Engineer: The target is a transcriptional regulatory protein from Carboxydocella, or possibly one domain of it: MVQPLRVLLIEDDPMVVEVNQSFINMIPGFQVIGALRQGSRAVEEIRYLHPDLVILDIYLPDTNGIQVIQQIRSTALPVDVIAITAAQDSETVQQMLRFGVVDYLIKPFKFERLKQALETYLERRKQLISKEQVDQKDIDQLAVPVIVQEKLKHTELPKGLNLFTLEQVLTCLRQKAIPLTAEEVAELVGVARVTARRYLEYLEKEELIQKEIQYGSVGRPVHRYFLR

The starting design is an 86-residue minibinder: SDEELLEELLERLREAGVSEDLIERFRENFGNNLLERLLEYYKGRNEEEVREKLEYYIDALDAIDDPEAREGFFERFIAFLEEYNQ

The two are predicted to dock like this:
């Protein structure tokens, strides 16, 4: 019998807490064990509750959620973090990557994206727990390609785009290995169609992906995107 | 207006497969005053911000595949609103 992963919410809005708690508790393998409105008490509550995962809103009334993540890491607490934020600038995203968040959701997000993030996290936990040693293949399945990170590190992302979602779009295209429409990418990544199109158009402009145009006898041409 | 927001919410709930019995319970308890109650809770917030909170809830409901789980999810939301406005 496998115990559910124990989730702590750090979120100041009681309605958002109720919605998130109720939603997450319906996902097999997860249980919300507490909610905290103040980031300043995060380290204390993590030590008391021993959660496996923290879902953290970066904007908190008493402190900056980036500072919360820093405190968690500086005290070496064995807990993973998923960040939820309105912040979209590349510097903030890079800070989150340096502090080892396992996922990063930009508001407004689709709950299917949160569900997907949790299910992906659970699957990765199962794969690592089931092995006594981790090989290079296991690492590669967990990591974003270094070449893409190096290229994006040297360029400024357009306003409204963030590195985590961009990397998820790239991962989606690599894993499916077939040309996808913006709508298909949006569904797989859990973002709005217009959002997915913005990422795909940026990636095509930067020559990290290619676009093919499928012409039909009726309606507008269909744009499909793929790696290379 | 409050009535337009309520009808949009109820239509979204029906599209998500929530039973008419549960929708009627919601309408009877909150339908005339839902927006006003939420605006009082969110002092200093406007109607659009409150609408965004309701859309957040509906998006979560839409992401639940099982109809019985959707019913339970909505029932807990009703209970939350009942306790919160006490």
């Amino acid at each position: 019998m496998v115990q559910p992963l124990r989730v702590l919410l750090i979120e100041d809005d009681p309605m958002v807490v109720e919605v998130n708690q109720s939603f997450i508790n319906m996902i097999p393998g997860f249980q919300v064990i507490g909610a905290l409105r103040q980031g300043s008490r995060a380290v204390e509550e993590i030590r008391y509750l021993h959660p496996d995962l923290v879902i953290l809103d970066i904007y908190l009334p008493d402190t900056n959620g980036i500072q919360v993540i820093q405190q968690i890491r500086s005290t070496a607490l064995p807990v993973d973090v998923i960040a939820i934020t309105a912040a979209q600038d590349s510097e903030t995203v890079q800070q989150m990557l340096r502090f080892g968040v396992v996922d990063y959701l930009i508001k407004p997000f689709k709950f299917e994206r949160l569900k997907q993030a949790l299910e992906t996290y659970l699957e990765r936990r199962k794969q690592l727990i089931s092995k006594e040693q981790v090989d290079q293949k296991d690492i590669d399945q967990l990591a974003v390609p270094v070449i893409v990170q190096e290229k994006l590190k040297h360029t400024e992302l357009p306003k409204g785009l963030n590195l985590f979602t961009l990397e998820q779009v790239l991962t989606c295209l690599r894993q499916k290995a077939i040309p996808l429409t913006a709508e298909e990418v949006a569904e797989l990544v859990g973002v709005a169609r217009v959002t997915a199109r913005r990422y795909l158009e940026y990636l095509e402009k930067e020559e990290l992906i290619q676009k093919e145009i499928q012409y039909g006898s009726v309606g507008r041409p269909v744009h499909r995107y793929f790696l290379r | 207006s409050d009535e337009e927001l309520l009808e949009e919410l109820l239509e979204r709930l029906r599209e998500a497969g929530v039973s008419e019995d549960l929708i009627e319970r919601f309408r009877e308890n909150f339908g005339n005053n839902l927006l006003e109650r939420l605006l009082e809770y969110y002092k200093g917030r406007n109607e659009e911000e409150v609408r965004e909170k309701l859309e957040y809830y509906i998006d979560a409901l839409d992401a639940i595949d099982d109809p019985e789980a959707r019913e339970g999810f909505f029932e807990r939301f009703i209970a939350f609103l009942e306790e919160y406005n006490q």

Where do they meet?

Analyst: The target offers a largely helical, hydrophobic patch: Pro14, Met15, Val16, Val19, Phe23, Met26, Phe109 and Phe111. Its polar neighbours include Asp13, Glu18, Asn20, Ser22, Lys110 and Lys115. The binder covers it mainly with helices 4 and 5. Every residue we discuss from 38 to 84 is the binder's, and the rest are the target's. All structures and outcomes here are predicted, not measured.

Engineer: Each round starts from the best design so far, the parent sequence. What about lysine in place of Tyr42 and glutamine in place of Phe73?

Analyst: Tyr42, in a loop, hydrogen-bonds to Asp13 and touches Met15, while Phe73 in helix 5 covers Ser22, Phe23 and Met26. The variant ranks lower. Lys42 only grazes the target, and Gln73 keeps Phe23 and Met26. Losing either ring plausibly costs hydrophobic packing.

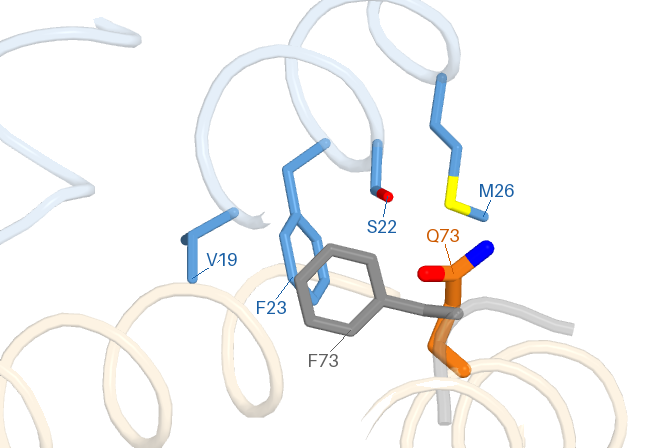
Glutamine (orange) in place of Phe73 (gray), with target Val19, Ser22, Phe23 and Met26 (blue). Dashes in these pictures mark polar contacts in a single prediction; a bond that most other predictions lack is treated as absent in the text.

Engineer: And lysine in place of Ala69?

Analyst: Ala69, in helix 5, hardly reaches Met26. The ranking stays about level, so the parent sequence stands. Lysine rests on Met26 and hydrogen-bonds to its backbone, without evident benefit.

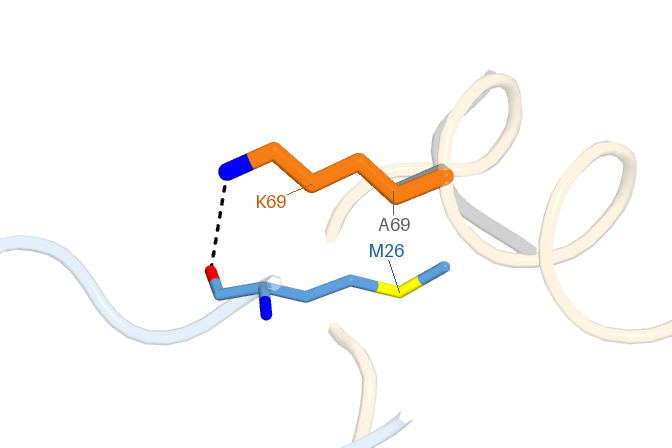
Lysine in place of Ala69, beside target Met26.

Engineer: What does glutamate in place of Asp59 do?

Analyst: Asp59, in helix 4, lies against Lys110 and Phe111, forming a salt bridge to the first and a hydrogen bond to the second's backbone. Glutamate ranks lower. The hydrogen bond survives, but the salt bridge and Phe111 packing go. With charge unchanged, the extra length is the likely problem.

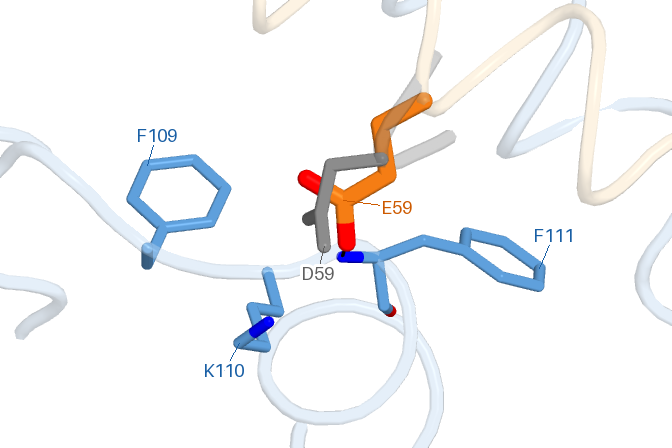
Glutamate in place of Asp59, with target Phe109, Lys110 and Phe111.

Engineer: Histidine in place of Lys53, with lysine in place of Ala63?

Analyst: Both are in helix 4. Lys53 pairs with Asp13 and touches Met15; Ala63 meets Phe23 and Phe111. This ranks far lower. No reliable binding arrangement emerges, so a lost salt bridge or a crowded aromatic patch are only guesses.

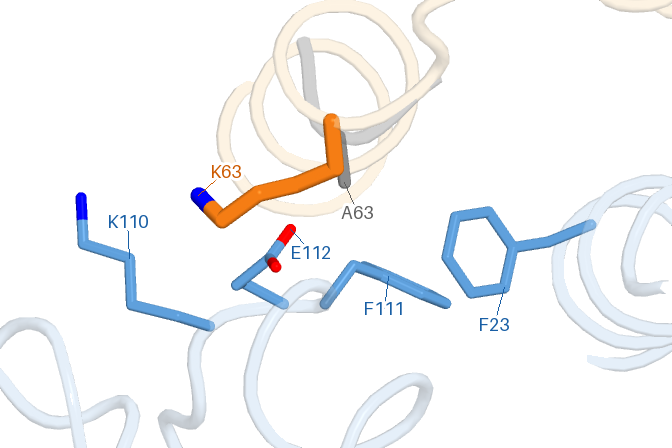
Lysine in place of Ala63, overlaid on the earlier pose, with target Phe23 and Phe111.

Engineer: Serine in place of Lys53 and glutamate in place of Ala60?

Analyst: Lys53 supplies that Asp13 bridge, and Ala60, also in helix 4, touches Phe111. Again the design ranks far lower. Its placement is too uncertain to read contacts. Burying a charge near Phe111 could be costly, but so could removing Lys53.

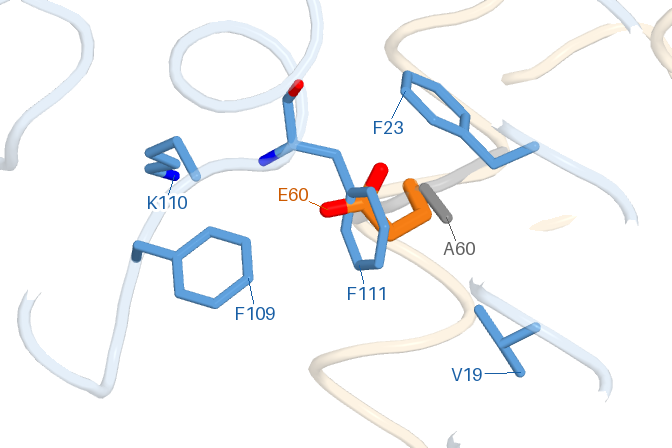
Glutamate in place of Ala60, overlaid on the earlier pose, with target Val19, Phe23 and Phe111.

Engineer: How about phenylalanine in place of Tyr57, leucine in place of Ala60 and isoleucine in place of Phe80?

Analyst: In helix 4, Tyr57 touches Val19 and Ala60 touches Phe111; Phe80 in helix 5 covers Pro14, Met15 and Glu18. The combination ranks lower. Positions 57 and 80 keep their partners, but Leu60 meets Val19, Ser22 and Phe23, and the binder's Tyr56 leaves Val16 and Phe111. Added bulk may displace helix 4, though no substitution is isolated.

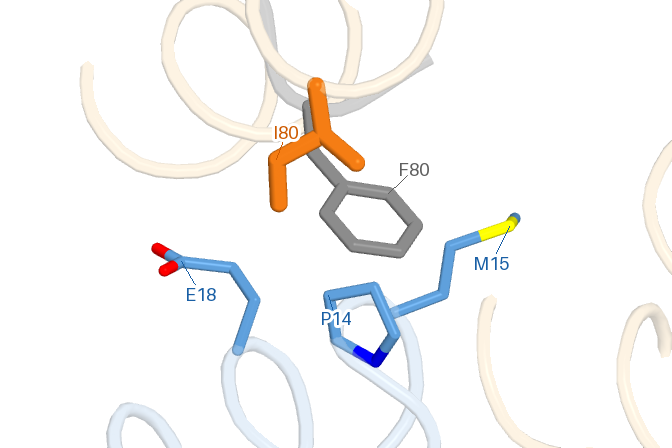
Isoleucine in place of Phe80, the old binder overlaid on the new pose, with target Pro14, Met15 and Glu18.

Engineer: And isoleucine in place of Tyr84?

Analyst: Tyr84, in helix 5, only brushes Pro14. The design ranks higher and becomes the parent sequence. Ile84 makes no lasting target contact, but Tyr42 gains a hydrogen bond to the Met15 backbone. The benefit may be indirect, with neighbours settling once the ring is gone.

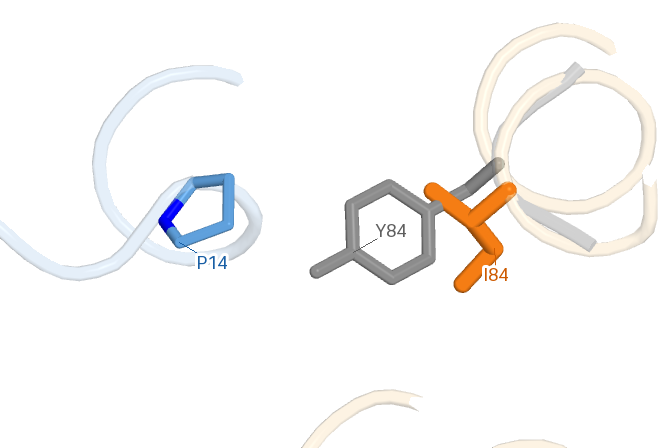
Isoleucine in place of Tyr84, with target Pro14.

Engineer: Tryptophan in place of Phe80?

Analyst: Phe80 spans Pro14, Met15 and Glu18. The ranking hardly moves, and the substitution is not kept. Tryptophan holds Met15 and Glu18 but not Pro14, so the larger ring seems merely tolerated.

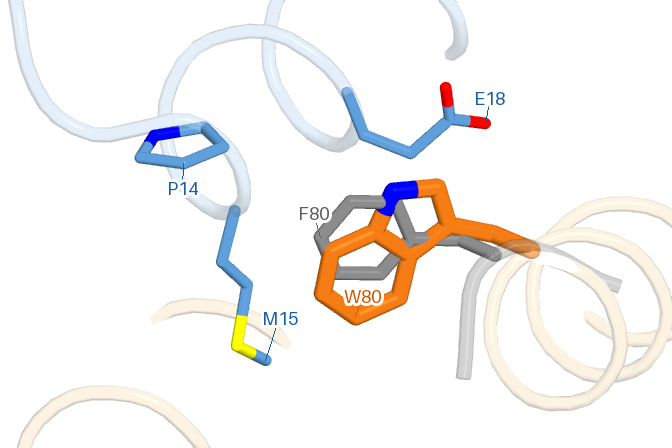
Tryptophan in place of Phe80, with target Pro14, Met15 and Glu18.

Engineer: What of tryptophan in place of Ile64 and histidine in place of Phe80?

Analyst: Ile64, in a loop, sits on Phe23 and Met26, and Phe80 still spans Pro14, Met15 and Glu18. This pair ranks far lower. Trp64 trades Phe23 for Ser22, His80 keeps only Met15, and the binder's Tyr41 leaves Pro14. Either substitution could be weakening the hydrophobic cover.

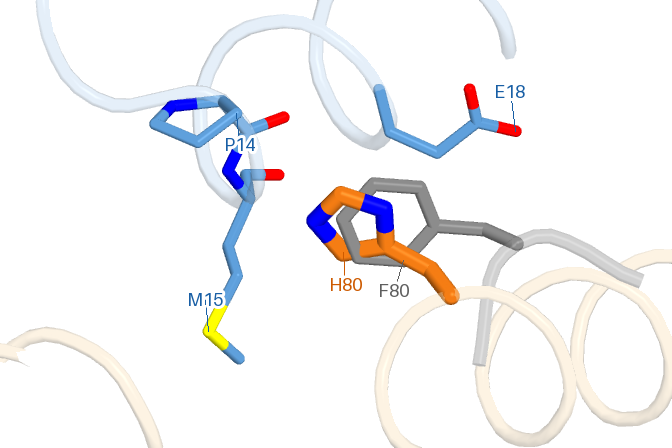
Histidine in place of Phe80, with target Pro14, Met15 and Glu18.

Engineer: Serine in place of Leu54, with tryptophan in place of Tyr57?

Analyst: These helix 4 residues touch Met15 and Val19, respectively. The result ranks far lower. Trp57 reaches both, but Ser54 scarcely meets Met15, Lys53 loses it, and Tyr42's bond to its backbone disappears. The fit around Met15 probably suffers, through either substitution or both.

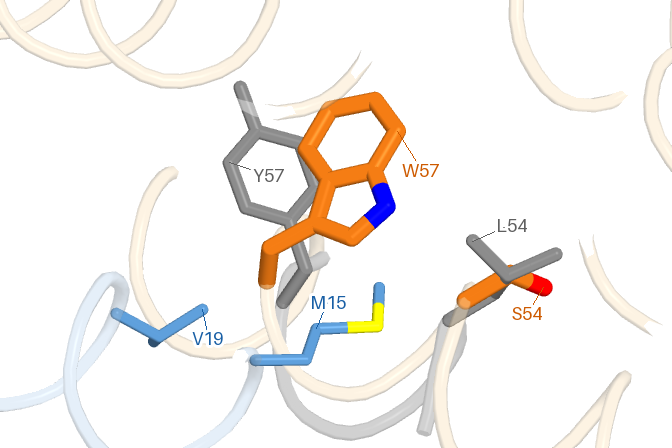
Tryptophan in place of Tyr57 and serine in place of Leu54, with target Met15 and Val19.

Engineer: This round has histidine in place of Tyr42 and leucine in place of Phe77. How does it fare?

Analyst: Tyr42 lies across Asp13, Pro14 and Met15, hydrogen-bonding to Asp13 and the Met15 backbone. Phe77, in helix 5, touches Met15. The variant ranks far lower. His42 retains only Met15 packing, and Leu77 has no stable contact. Both smaller side chains appear to lack reach.

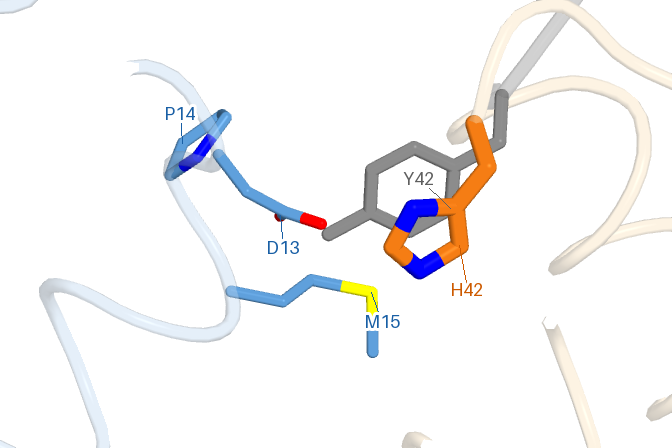
Histidine in place of Tyr42, with target Asp13, Pro14 and Met15.

Engineer: Isoleucine in place of Gly72, with tryptophan in place of Phe80?

Analyst: Gly72, in helix 5, just skims Met26, while Phe80 covers Pro14, Met15 and Glu18. This ranks higher, and both substitutions join the parent sequence. Ile72 rests on Met26, which Ile64 releases, and Trp80 keeps phenylalanine's partners. Since tryptophan alone changes little, the gain likely comes from Ile72's hydrophobic contact, alone or together with Trp80.

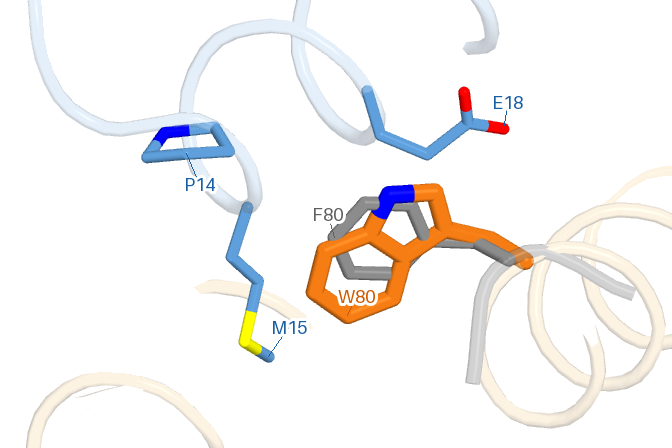
Tryptophan in place of Phe80, beside target Pro14, Met15 and Glu18.

Engineer: Serine in place of Lys53, glutamate in place of Asp59 and methionine in place of Phe77?

Analyst: Lys53 pairs with Asp13, Asp59 holds Lys110 and Phe111, and Phe77 meets Met15. Together the substitutions rank far lower. Met77 keeps Met15, but Ser53 replaces the salt bridge with a hydrogen bond, Glu59 bridges to Lys110 while losing Phe111, and the binder's Asp65 loses its bridge to Lys115. Several weakened polar anchors may add up.

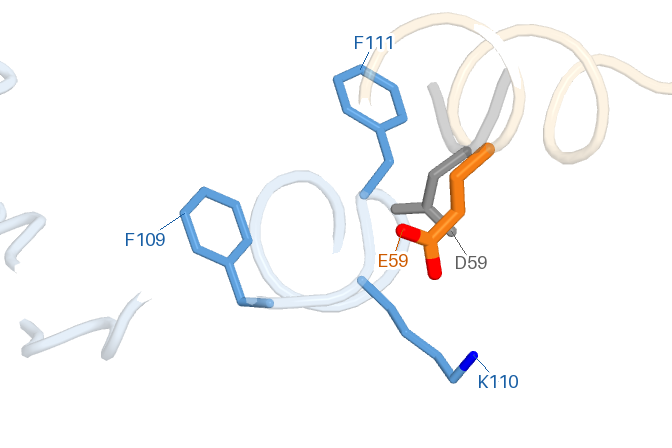
Glutamate in place of Asp59, beside target Phe109, Lys110 and Phe111.

Engineer: And asparagine in place of Tyr42, glutamate in place of Asp59 and glutamine in place of Phe73?

Analyst: Tyr42 holds Asp13 through Met15, Asp59 holds Lys110 and Phe111, and Phe73 covers Ser22, Phe23 and Met26. This also ranks far lower. Asn42 is almost out of reach, Glu59 merely touches Lys110, and Gln73 loses Ser22. New salt bridges from the binder's Arg45 to Asp12 and Asp13 apparently cannot compensate.

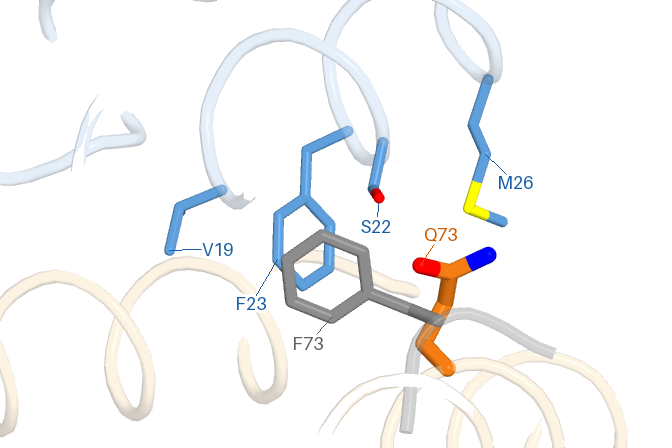
Glutamine in place of Phe73, with target Val19, Ser22, Phe23 and Met26.

Engineer: What about glutamate in place of Arg76?

Analyst: Arg76, in helix 5, forms a salt bridge with Glu18. The ranking is essentially unchanged, and arginine stays. Glu76 hydrogen-bonds to Ser22 instead, suggesting that this bridge is dispensable.

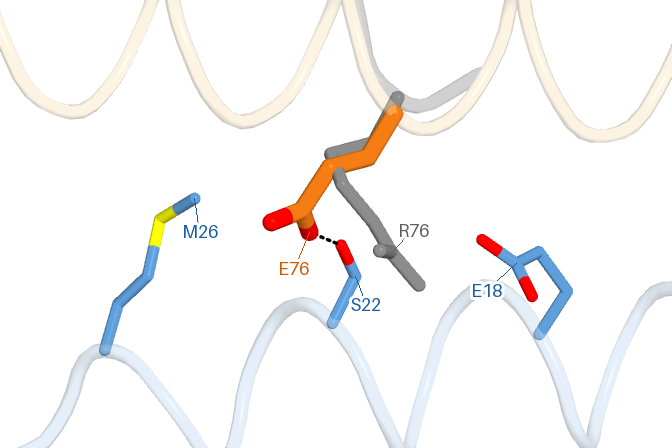
Glutamate in place of Arg76, with target Glu18, Ser22 and Met26.

Engineer: Tryptophan in place of Asp59?

Analyst: Asp59 links to Lys110's charge and Phe111's backbone. With tryptophan, the design ranks far lower. The ring lies against Phe109 and Lys110 but makes neither polar link, so packing seems a poor substitute for a short acid here.

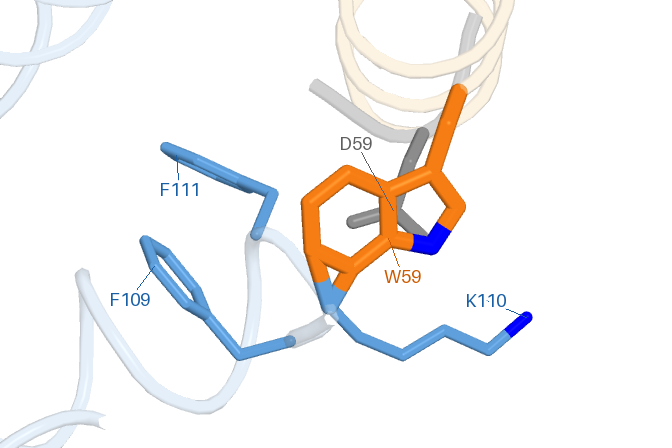
Tryptophan in place of Asp59, with target Phe109, Lys110 and Phe111.

Engineer: Methionine in place of Tyr57, glutamine in place of Ala69 and arginine in place of Glu83?

Analyst: Tyr57 touches Val19, Ala69 grazes Met26, and Glu83, in helix 5, has no consistent target partner. The design ranks higher, and all three are kept. Met57 holds Val19, Gln69 rests on Met26, and Arg83 takes over the Glu18 bridge from Arg76. Elsewhere, Leu38 gains Met15, Ile64 regains Met26 and Phe77 gains Val19. Better charge matching and closer packing may both contribute, but their shares are unknown.

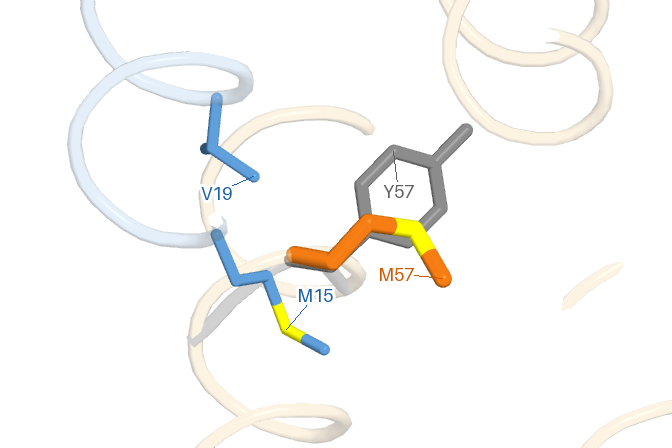
Methionine in place of Tyr57, with target Met15 and Val19.

Engineer: Which design is best overall?

Analyst: That one, carrying Met57, Gln69, Ile72, Trp80, Arg83 and Ile84. It ranks far higher than the start, with a confidently predicted interface: SDEELLEELLERLREAGVSEDLIERFRENFGNNLLERLLEYYKGRNEEEVREKLEYMIDALDAIDDPEQREIFFERFIAWLERINQ

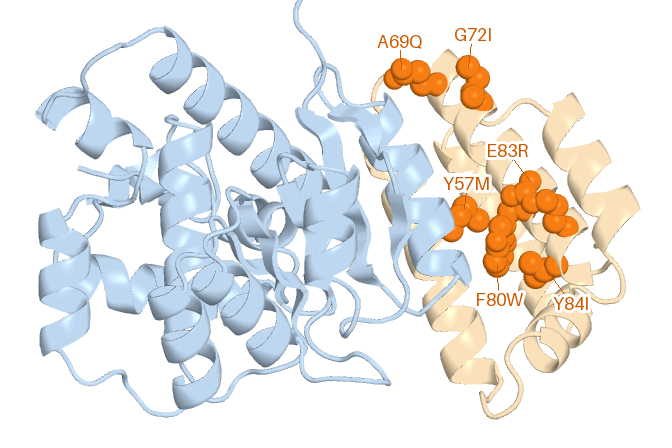
The final complex, with the target pale blue, the binder pale orange and side chains that differ from the start as orange spheres.

Engineer: So what does this target want from a binder?

Analyst: The predictions favor hydrophobic cover bordered by well-fitted polar anchors. On the binder, that means a short acid at 59 for target Lys110 and the Phe111 backbone, where both glutamate and tryptophan rank lower on their own. They also favor tyrosine at 42 and lysine at 53 for target Asp13 and Met15, though that evidence comes from combined substitutions.

Between the anchors, the binder's aromatic Tyr56, Phe73, Phe77 and Trp80, with Met57, Ile64 and Ile72, cover the hydrophobic patch. Tyr56 is never varied, so its role rests on contacts alone. Isoleucine is favored over tyrosine at 84, and arginine at 83 suits target Glu18, while 76 tolerates a charge reversal.

The predictions disfavor designs with bulky or charged replacements for the alanines at 60 and 63, or with smaller, more polar residues at 42, 54, 73 or 80, although none of those changes is tested alone. An added contact does not by itself raise the ranking, so keep the anchors intact while extending the cover.